# Reviewing a minibinder against a Streptomyces SMI1/KNR4 family protein

A tryptophan at the head of a charged loop was the landmark of this site on the target, an SMI1/KNR4 family protein from Streptomyces. The starting binder was a helical miniprotein of 80 residues.

Target sequence: MSITQHLAVIERLCSEDFPAEPGRSDAGTAGPGWHMAELETSTDFWEDDGTRREEAEEQYEAERDALSERLAARWGAPDVFSLRSVLDRSTDGEDIPEPWGPLSSHVPDVHLWRADGHGRWVALGVSQWDKELPYQLVALITEIDPP

Starting binder: SEEEYEELLRIVLFAMYGLYSGSAGMTEEQVRKRIKKRFKKSPFVKYVDEIVDIIFQYPDPGEPQKAFKAALEFVEKILQ

Predicted starting complex, target first:
């Protein structure tokens, strides 16, 4: 997918109503107060010696950065928000609100904007659930404040 | 031990990915089979069915935090 197509998905989700129930969507998943777009997905890394994983990480971080520059032209410089402390708090038993708790389990940090017009946050990140599972370029659009 | 906790956590996260990633598109049975194949040499493969059962009690994409907490509670019981 192109950066232009990723931008179009993000812009659509900034104005699209949130569903009443959690579920799968055409862009990925969504629930009350949030959309999660899975913009791009790599192959997995079964039986990899680390070489393919490292190359994919660099590629996905570069794609995140390129998309972030385009969003920054619209919304200004992002806040770079670490989710590592959010994950630690969640694993220690703290109730972290959706969608932020689940996001922290597979995305270490996000580029974060307040997308004016609808009172929504946009968080752009690179996801990997495990070193042998795919990288994904993800965008969270949510009305729920970061924790 | 930390190594044992980390291995069990990987099993949890594989199951979480299978259920909650929109791109995965796997049935519960496919998730179960894939994890057992991946971890067949692990001493913890015997817990895969129970971990998957716990996580798949929360099938909605809005419930992953509940699934994760429940699975982590089970992991803690296994280890102590």
């Amino acid at each position: 997918m192109s950066i232009t197509q990723h931008l179009a998905v993000i812009e659509r989700l900034c104005s699209e109503d949130f569903p009443a129930e959690p579920g799968r969507s055409d862009a990925g998943t969504a629930g009350p107060g949030w959309h999660m777009a899975e913009l791009e997905t790599s192959t997995d890394f079964w039986e990899d010696d680390g070489t393919r994983r490292e190359e994919a990480e660099e590629q996905y971080e570069a794609e995140r950065d390129a998309l972030s520059e385009r969003l920054a032209a619209r919304w200004g410089a992002p806040d770079v928000f670490s989710l590592r402390s959010v994950l630690d708090r969640s694993t220690d038993g703290e109730d972290i609100p959706e969608p932020w708790g689940p996001l922290s389990s597979h995305v270490p940090d996000v580029h974060l904007w307040r997308a004016d017009g609808h009172g929504r946050w946009v968080a752009l990140g690179v996801s990997q659930w495990d070193k042998e599972l795919p990288y994904q370029l993800v965008a969270l659009i949510t009305e729920i404040d970061p924790p | 031990s930390e190594e044992e906790y980390e291995e069990l956590l990987r099993i949890v996260l594989f199951a979480m990915y299978g259920l909650y990633s929109g791109s995965a598109g796997m049935t519960e049975e496919q998730v179960r089979k894939r994890i057992k194949k991946r971890f067949k040499k692990s001493p913890f493969v015997k817990y895969v069915d129970e971990i998957v059962d716990i996580i798949f009690q929360y099938p909605d994409p809005g419930e992953p935090q509940k699934a994760f907490k429940a699975a982590l509670e089970f992991v803690e019981k296994i280890l102590q």

That tryptophan, Trp129, and the following stretch from Asp130 to Pro134 faced the binder's first helix. The binder's next loop lay against target Arg24, Glu38 and Thr41, its second helix met Trp46, and its fourth reached Thr91, Asp95 and Pro102.

All structures and binding effects described here were predicted by computation, and none was measured. Each step applied substitutions to the current lead, the best design up to that point.

## Step 1: G62N

G62N was predicted to weaken binding greatly. Gly62, in the binder's fourth helix, had only grazed target Pro22 and Glu98, and the asparagine variant could not be placed reliably on the target. The position may have needed glycine's small size or backbone freedom, but the contacts did not settle this. The starting design remained the current lead.

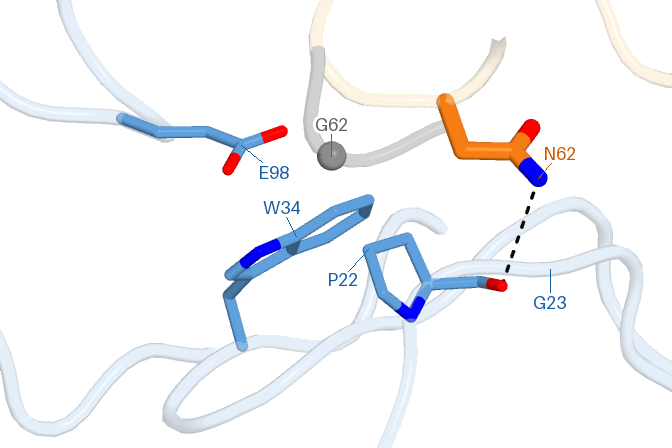
G62N is shown with the old residue in gray, the new one in orange, and target Pro22, Gly23, Trp34 and Glu98 in blue. Only one of the repeated predictions is pictured each time, with dashes for its possible hydrogen bonds; the text counts only contacts that most of the models share.

## Step 2: F14M and Y17V

Together, F14M and Y17V brought a large predicted loss. On the binder's first helix, Phe14 had rested against target Asp130 and Leu133, and Tyr17 against Trp129, Leu133 and Pro134. With both rings gone, no dependable binding arrangement emerged. Lost packing was a plausible cause, though this step could not divide the blame, and the pair was dropped.

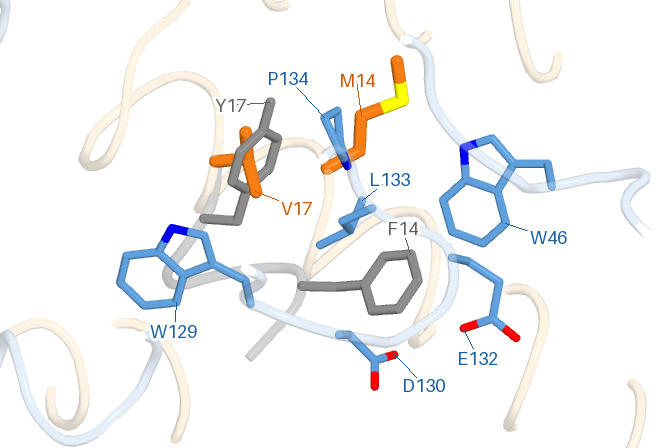
F14M and Y17V are shown with target Trp46, Trp129, Asp130, Glu132, Leu133 and Pro134.

## Step 3: M16Q and P64Q

With M16Q and P64Q, the modelled interaction got much stronger. In the binder's first helix, Gln16 lay against target Trp129 as methionine had. In the fourth, Gln64 kept proline's contact with target Pro102, added a hydrogen bond to that residue's backbone and reached Trp129. Binder Ser21 and Gly22 meanwhile lost their backbone hydrogen bonds to target Arg24.

Glutamine offers reach and a hydrogen bond donor that proline lacks, which may explain the gain, but neither substitution was tested alone. Both were carried forward.

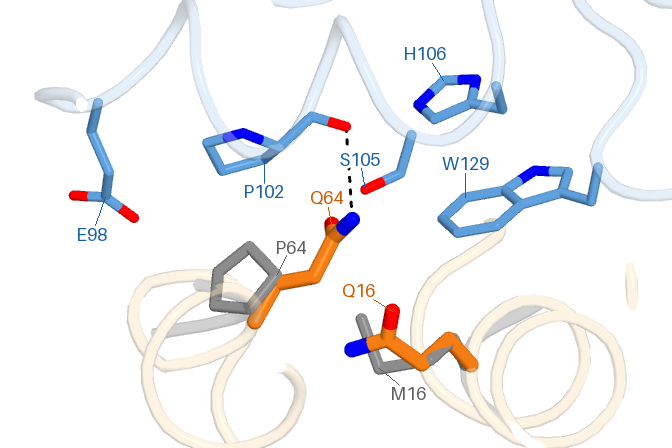
M16Q and P64Q are shown with target Glu98, Pro102, Ser105, His106 and Trp129.

## Step 4: Y17V

Y17V alone sent computed binding sharply down. Binder Tyr17 had spanned target Trp129, Leu133 and Pro134, and the valine variant had no trustworthy pose. A short, branched side chain probably could not cover that nonpolar patch. The substitution was discarded, and it could have accounted for the loss in step 2 without any harm from F14M.

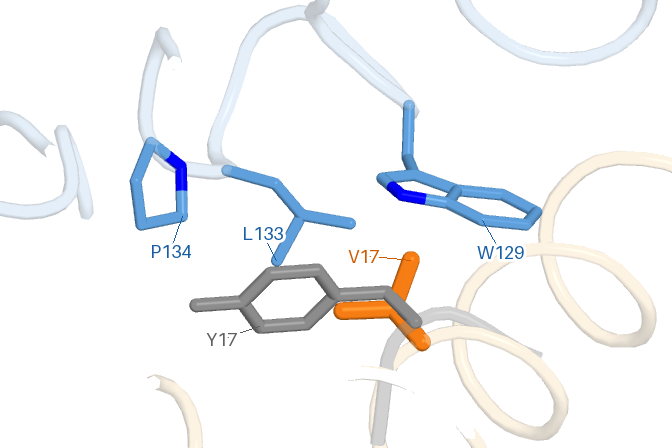
Y17V is shown beside target Trp129, Leu133 and Pro134.

## Step 5: S23T

S23T was predicted to be harmless, with no clear gain. In the binder's loop, Ser23 had touched target Thr41 and hydrogen bonded to Gln136. Threonine kept these contacts and bonded to Glu38 through both backbone and side chain, while binder Ser21 and Gly22 regained their bonds to target Arg24. The added hydrogen bonds did not translate into a predicted benefit, and serine stayed.

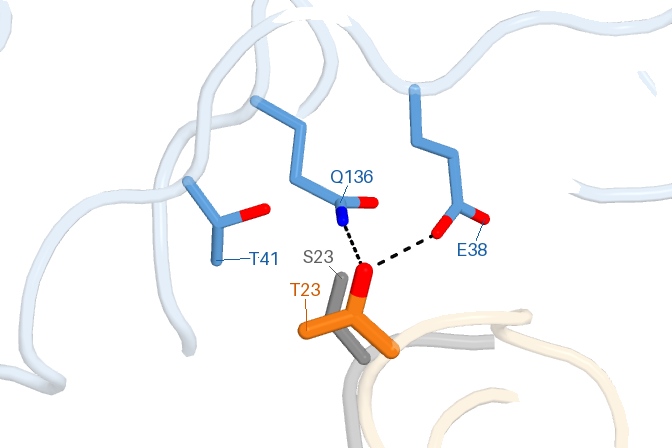
S23T is shown with target Glu38, Thr41 and Gln136.

## Step 6: R10V

R10V made the modelled interaction far weaker. Arg10, on the binder's first helix, had formed salt bridges with target Asp130 and Glu132, despite lying near the positive Lys131. Valine merely brushed Asp130. Binder Arg38 picked up a salt bridge to Asp130, but this apparently could not replace the lost charge pairing. Arg10 was retained.

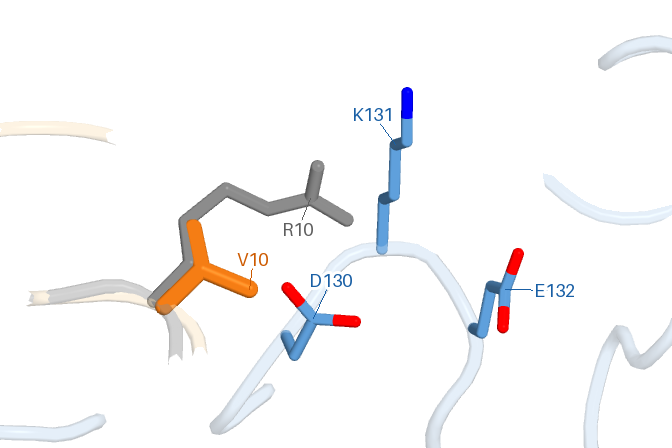
R10V is shown next to target Asp130, Lys131 and Glu132.

## Step 7: R34L

R34L was predicted to strengthen binding. Arg34, in the binder's second helix, had formed a salt bridge with target Asp44 and leaned on Trp46, whereas leucine made no consistent target contact at this stage. Elsewhere, binder Gly22 recovered its backbone bond to target Arg24, and binder Ser23 lost its packing against Thr41. These contacts did not readily explain the gain. Leu34 became part of the current lead.

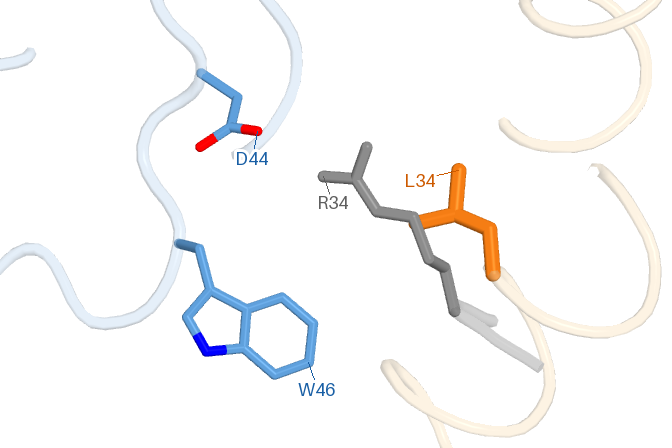
R34L is shown with target Asp44 and Trp46.

## Step 8: G22A

G22A produced a predicted gain. This binder loop residue kept its backbone hydrogen bonds to target Arg24 and Glu38, and with its new methyl group it nestled against Arg24 and Gly28. Alanine may have filled a small gap while making the loop less flexible. It was carried forward.

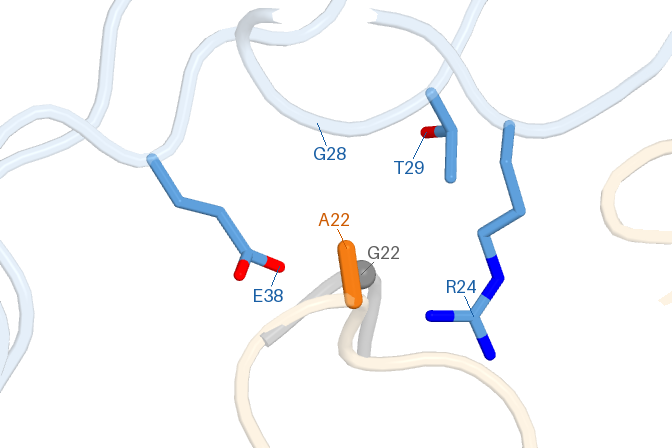
G22A is shown among target Arg24, Gly28, Thr29 and Glu38.

## Step 9: F14I

With F14I, computed binding went up. Isoleucine preserved the first helix's packing against target Asp130 and Leu133 and also reached Trp46, suggesting that a branched aliphatic group fitted this space better than a flat ring. Binder Arg10 gained contact with target Lys131, while binder Lys37 and Asp60 lost theirs with Trp46 and Pro22, respectively. Ile14 joined the current lead.

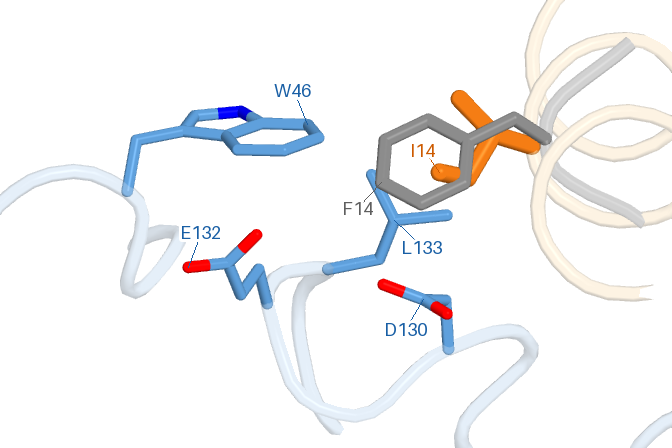
F14I is shown with target Trp46, Asp130, Glu132 and Leu133.

## Step 10: R10F and Y17M

The combination of R10F and Y17M was predicted to be very harmful. Binder Phe10 lost arginine's salt bridges and scarcely reached target Asp130, while Met17 still covered target Trp129, Leu133 and Pro134. Contacts also shifted along the binder's fourth helix, where Gln65 traded a hydrogen bond to target Ser90 for one to the Ile96 backbone.

The missing charge seemed the likelier cause, given step 6, but methionine's own effect remained unknown. Neither substitution was kept.

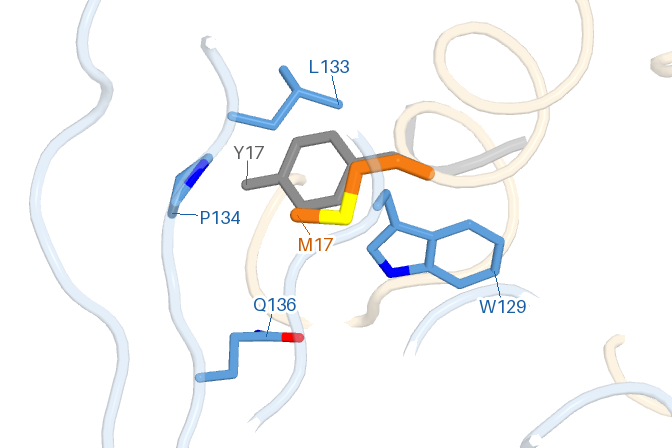
Y17M is shown with target Trp129, Leu133, Pro134 and Gln136.

## Step 11: Y17I

Y17I led to a large predicted loss. The binder gave up tyrosine's contacts with target Trp129, Leu133 and Pro134 and could no longer be positioned with confidence. Isoleucine, like valine, branches close to the backbone and lacks a broad face, so hydrophobicity alone appeared insufficient here. Tyr17 stayed.

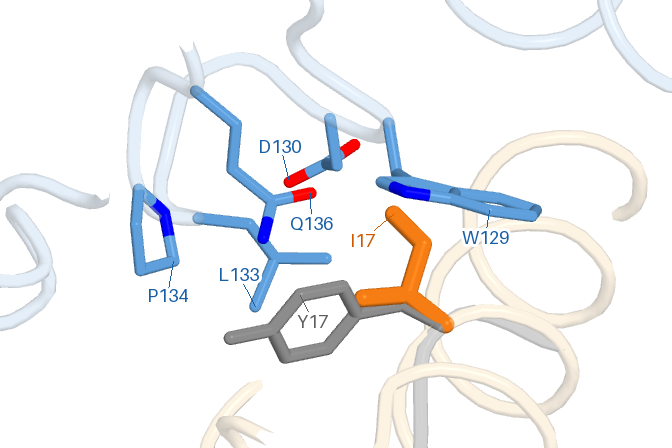
Y17I, laid onto the earlier design's pose, is shown with target Trp129, Asp130, Leu133, Pro134 and Gln136.

## Step 12: S23Y

S23Y left computed binding about level. In the binder's loop, tyrosine kept the backbone hydrogen bond to target Glu38 and the packing against Thr41, but lost serine's side-chain bonds to both. Binder Ser21 also lost its bond to target Gln136. Taken with S23T, this suggested that side-chain hydrogen bonds at position 23 contributed little on balance. The current lead was unchanged.

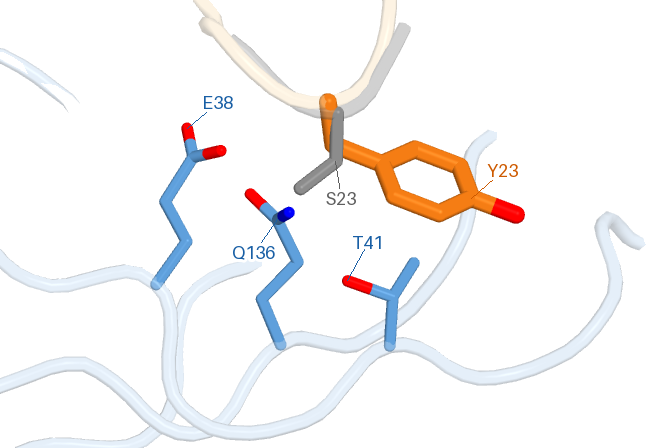
S23Y is shown beside target Glu38, Thr41 and Gln136.

## Step 13: R10Y and Q64T

R10Y with Q64T was predicted to weaken binding severely. Binder Tyr10 lay along target Asp130, Lys131 and Glu132 and hydrogen bonded to the backbone and side chain of Glu132, but the salt bridges were gone. Binder Thr64 still touched target Pro102 and Trp129, without glutamine's bond to the Pro102 backbone, and binder Phe68 and Leu72 came away from target Thr91. Either substitution could have contributed, and both were set aside.

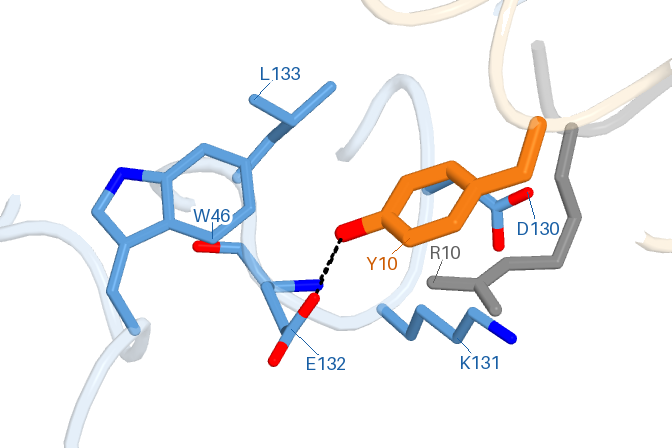
R10Y is shown with target Trp46, Asp130, Lys131, Glu132 and Leu133.

## Step 14: L13R and G62I

After L13R and G62I, the modelled interaction was much weaker. On the binder's first helix, Leu13 had only skimmed target Ser105 and Trp129, whereas arginine pressed against Trp129 and formed a salt bridge with Asp130. Binder Ile62 made fuller contact with target Glu98 than glycine had, but its neighbour Pro61 lost contact with target Gly23 and Thr29.

Bulk at position 62 may have displaced that part of the fourth helix, which would fit G62N, although the effects were not separated. The pair was not adopted.

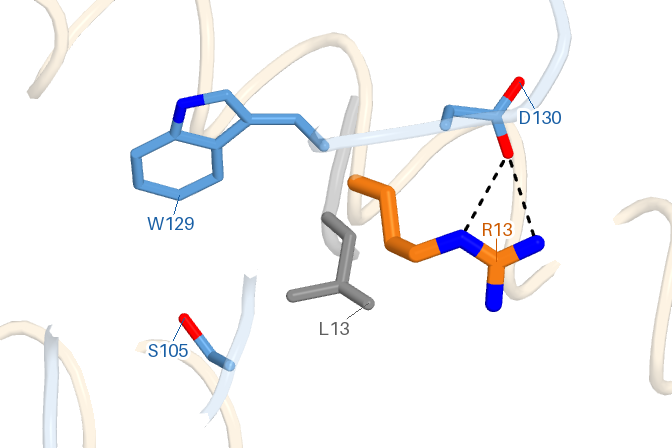
L13R is shown with target Ser105, Trp129 and Asp130.

## Step 15: R10Y

R10Y by itself drove computed binding steeply down. Binder Tyr10 lay against target Asp130 and Glu132 and again hydrogen bonded to Glu132, while binder Ile14 lost contact with Asp130. Neutral contacts apparently could not stand in for arginine's salt bridges, a reading that fitted valine and phenylalanine too. The current lead kept Arg10, and the cost of Q64T in step 13 remained an open question.

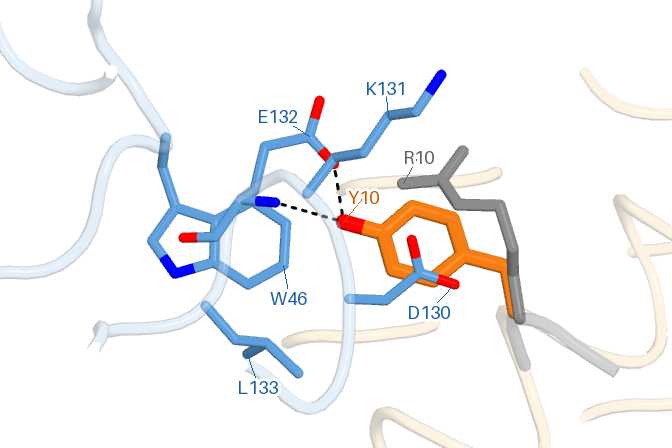
R10Y is shown among target Trp46, Asp130, Lys131, Glu132 and Leu133.

## Step 16: A22P

A22P made no appreciable difference to predicted binding. In the binder's loop, proline kept alanine's packing against target Arg24 and Gly28 and extended it to Thr29 and Glu38. Having no amide hydrogen, it cannot donate a backbone hydrogen bond, and the bond to Glu38 disappeared. The extra packing may have offset that loss. Alanine was retained.

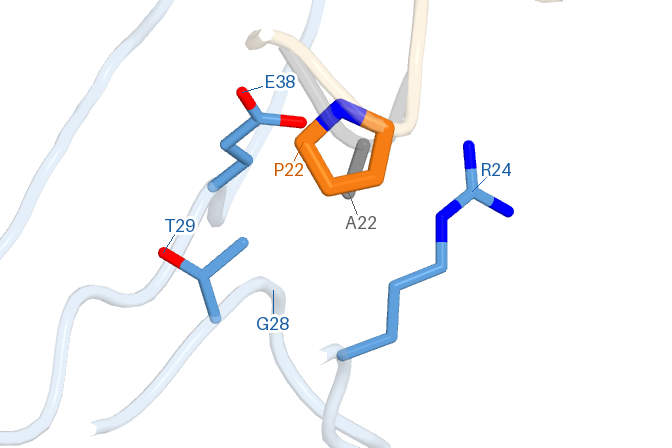
A22P is shown with target Arg24, Gly28, Thr29 and Glu38.

## Step 17: R38F

R38F was predicted to be roughly neutral. In the binder's second helix, phenylalanine stayed against target Trp46 but gave up arginine's salt bridge to Glu132. Binder Arg10 also lost its bridge to Glu132, keeping the one to Asp130. New contacts from binder Gln65 to target Glu98 and from binder Phe68 to target Leu87 may have compensated, or pairing with Glu132 may have mattered little. Arg38 stayed.

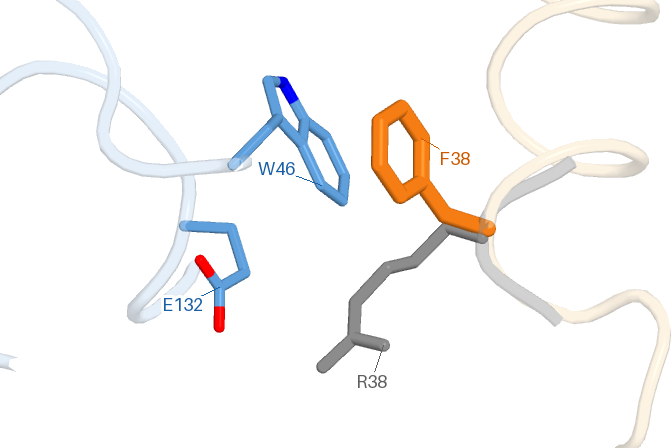
R38F is shown beside target Trp46 and Glu132.

## The design with F14I, M16Q, G22A, R34L and P64Q

The best design overall was the one reached in step 9. It was predicted to bind far more strongly than the start, and its interface was modelled with confidence. In that model, binder Leu34 did rest against target Trp46.

Final binder: SEEEYEELLRIVLIAQYGLYSASAGMTEEQVRKLIKKRFKKSPFVKYVDEIVDIIFQYPDPGEQQKAFKAALEFVEKILQ

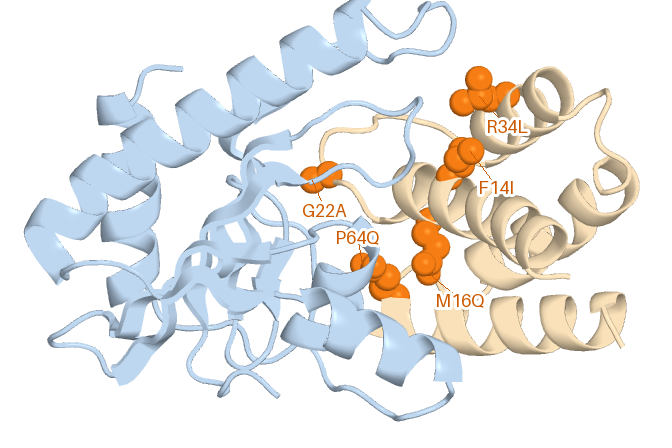
The whole final complex is shown with the target in pale blue, the binder in pale orange and the side chains that differ from the start as orange spheres.

## What this target wanted from a binder

The predictions favored a first helix matched to the target loop from Trp129 to Pro134. That meant arginine at binder position 10 for the acidic Asp130 and Glu132, tyrosine at 17 across Trp129, Leu133 and Pro134, and isoleucine at 14 against Leu133 and Trp46. Glutamines at binder positions 16 and 64 were favored as a pair, both touching target Trp129, with Gln64 also bonding to the Pro102 backbone.

Elsewhere on the binder, the predictions preferred leucine to arginine at 34 and alanine to glycine at 22, where proline did about as well. Position 23 accepted serine, threonine or tyrosine, and 38 accepted arginine or phenylalanine against target Trp46.

The predictions argued against removing the positive charge at binder position 10, placing valine or isoleucine at 17 and, on thinner evidence, enlarging Gly62. They gave little reason to pursue extra hydrogen bonds for their own sake, and favored keeping the charge of Arg10 and the broad packing of Tyr17.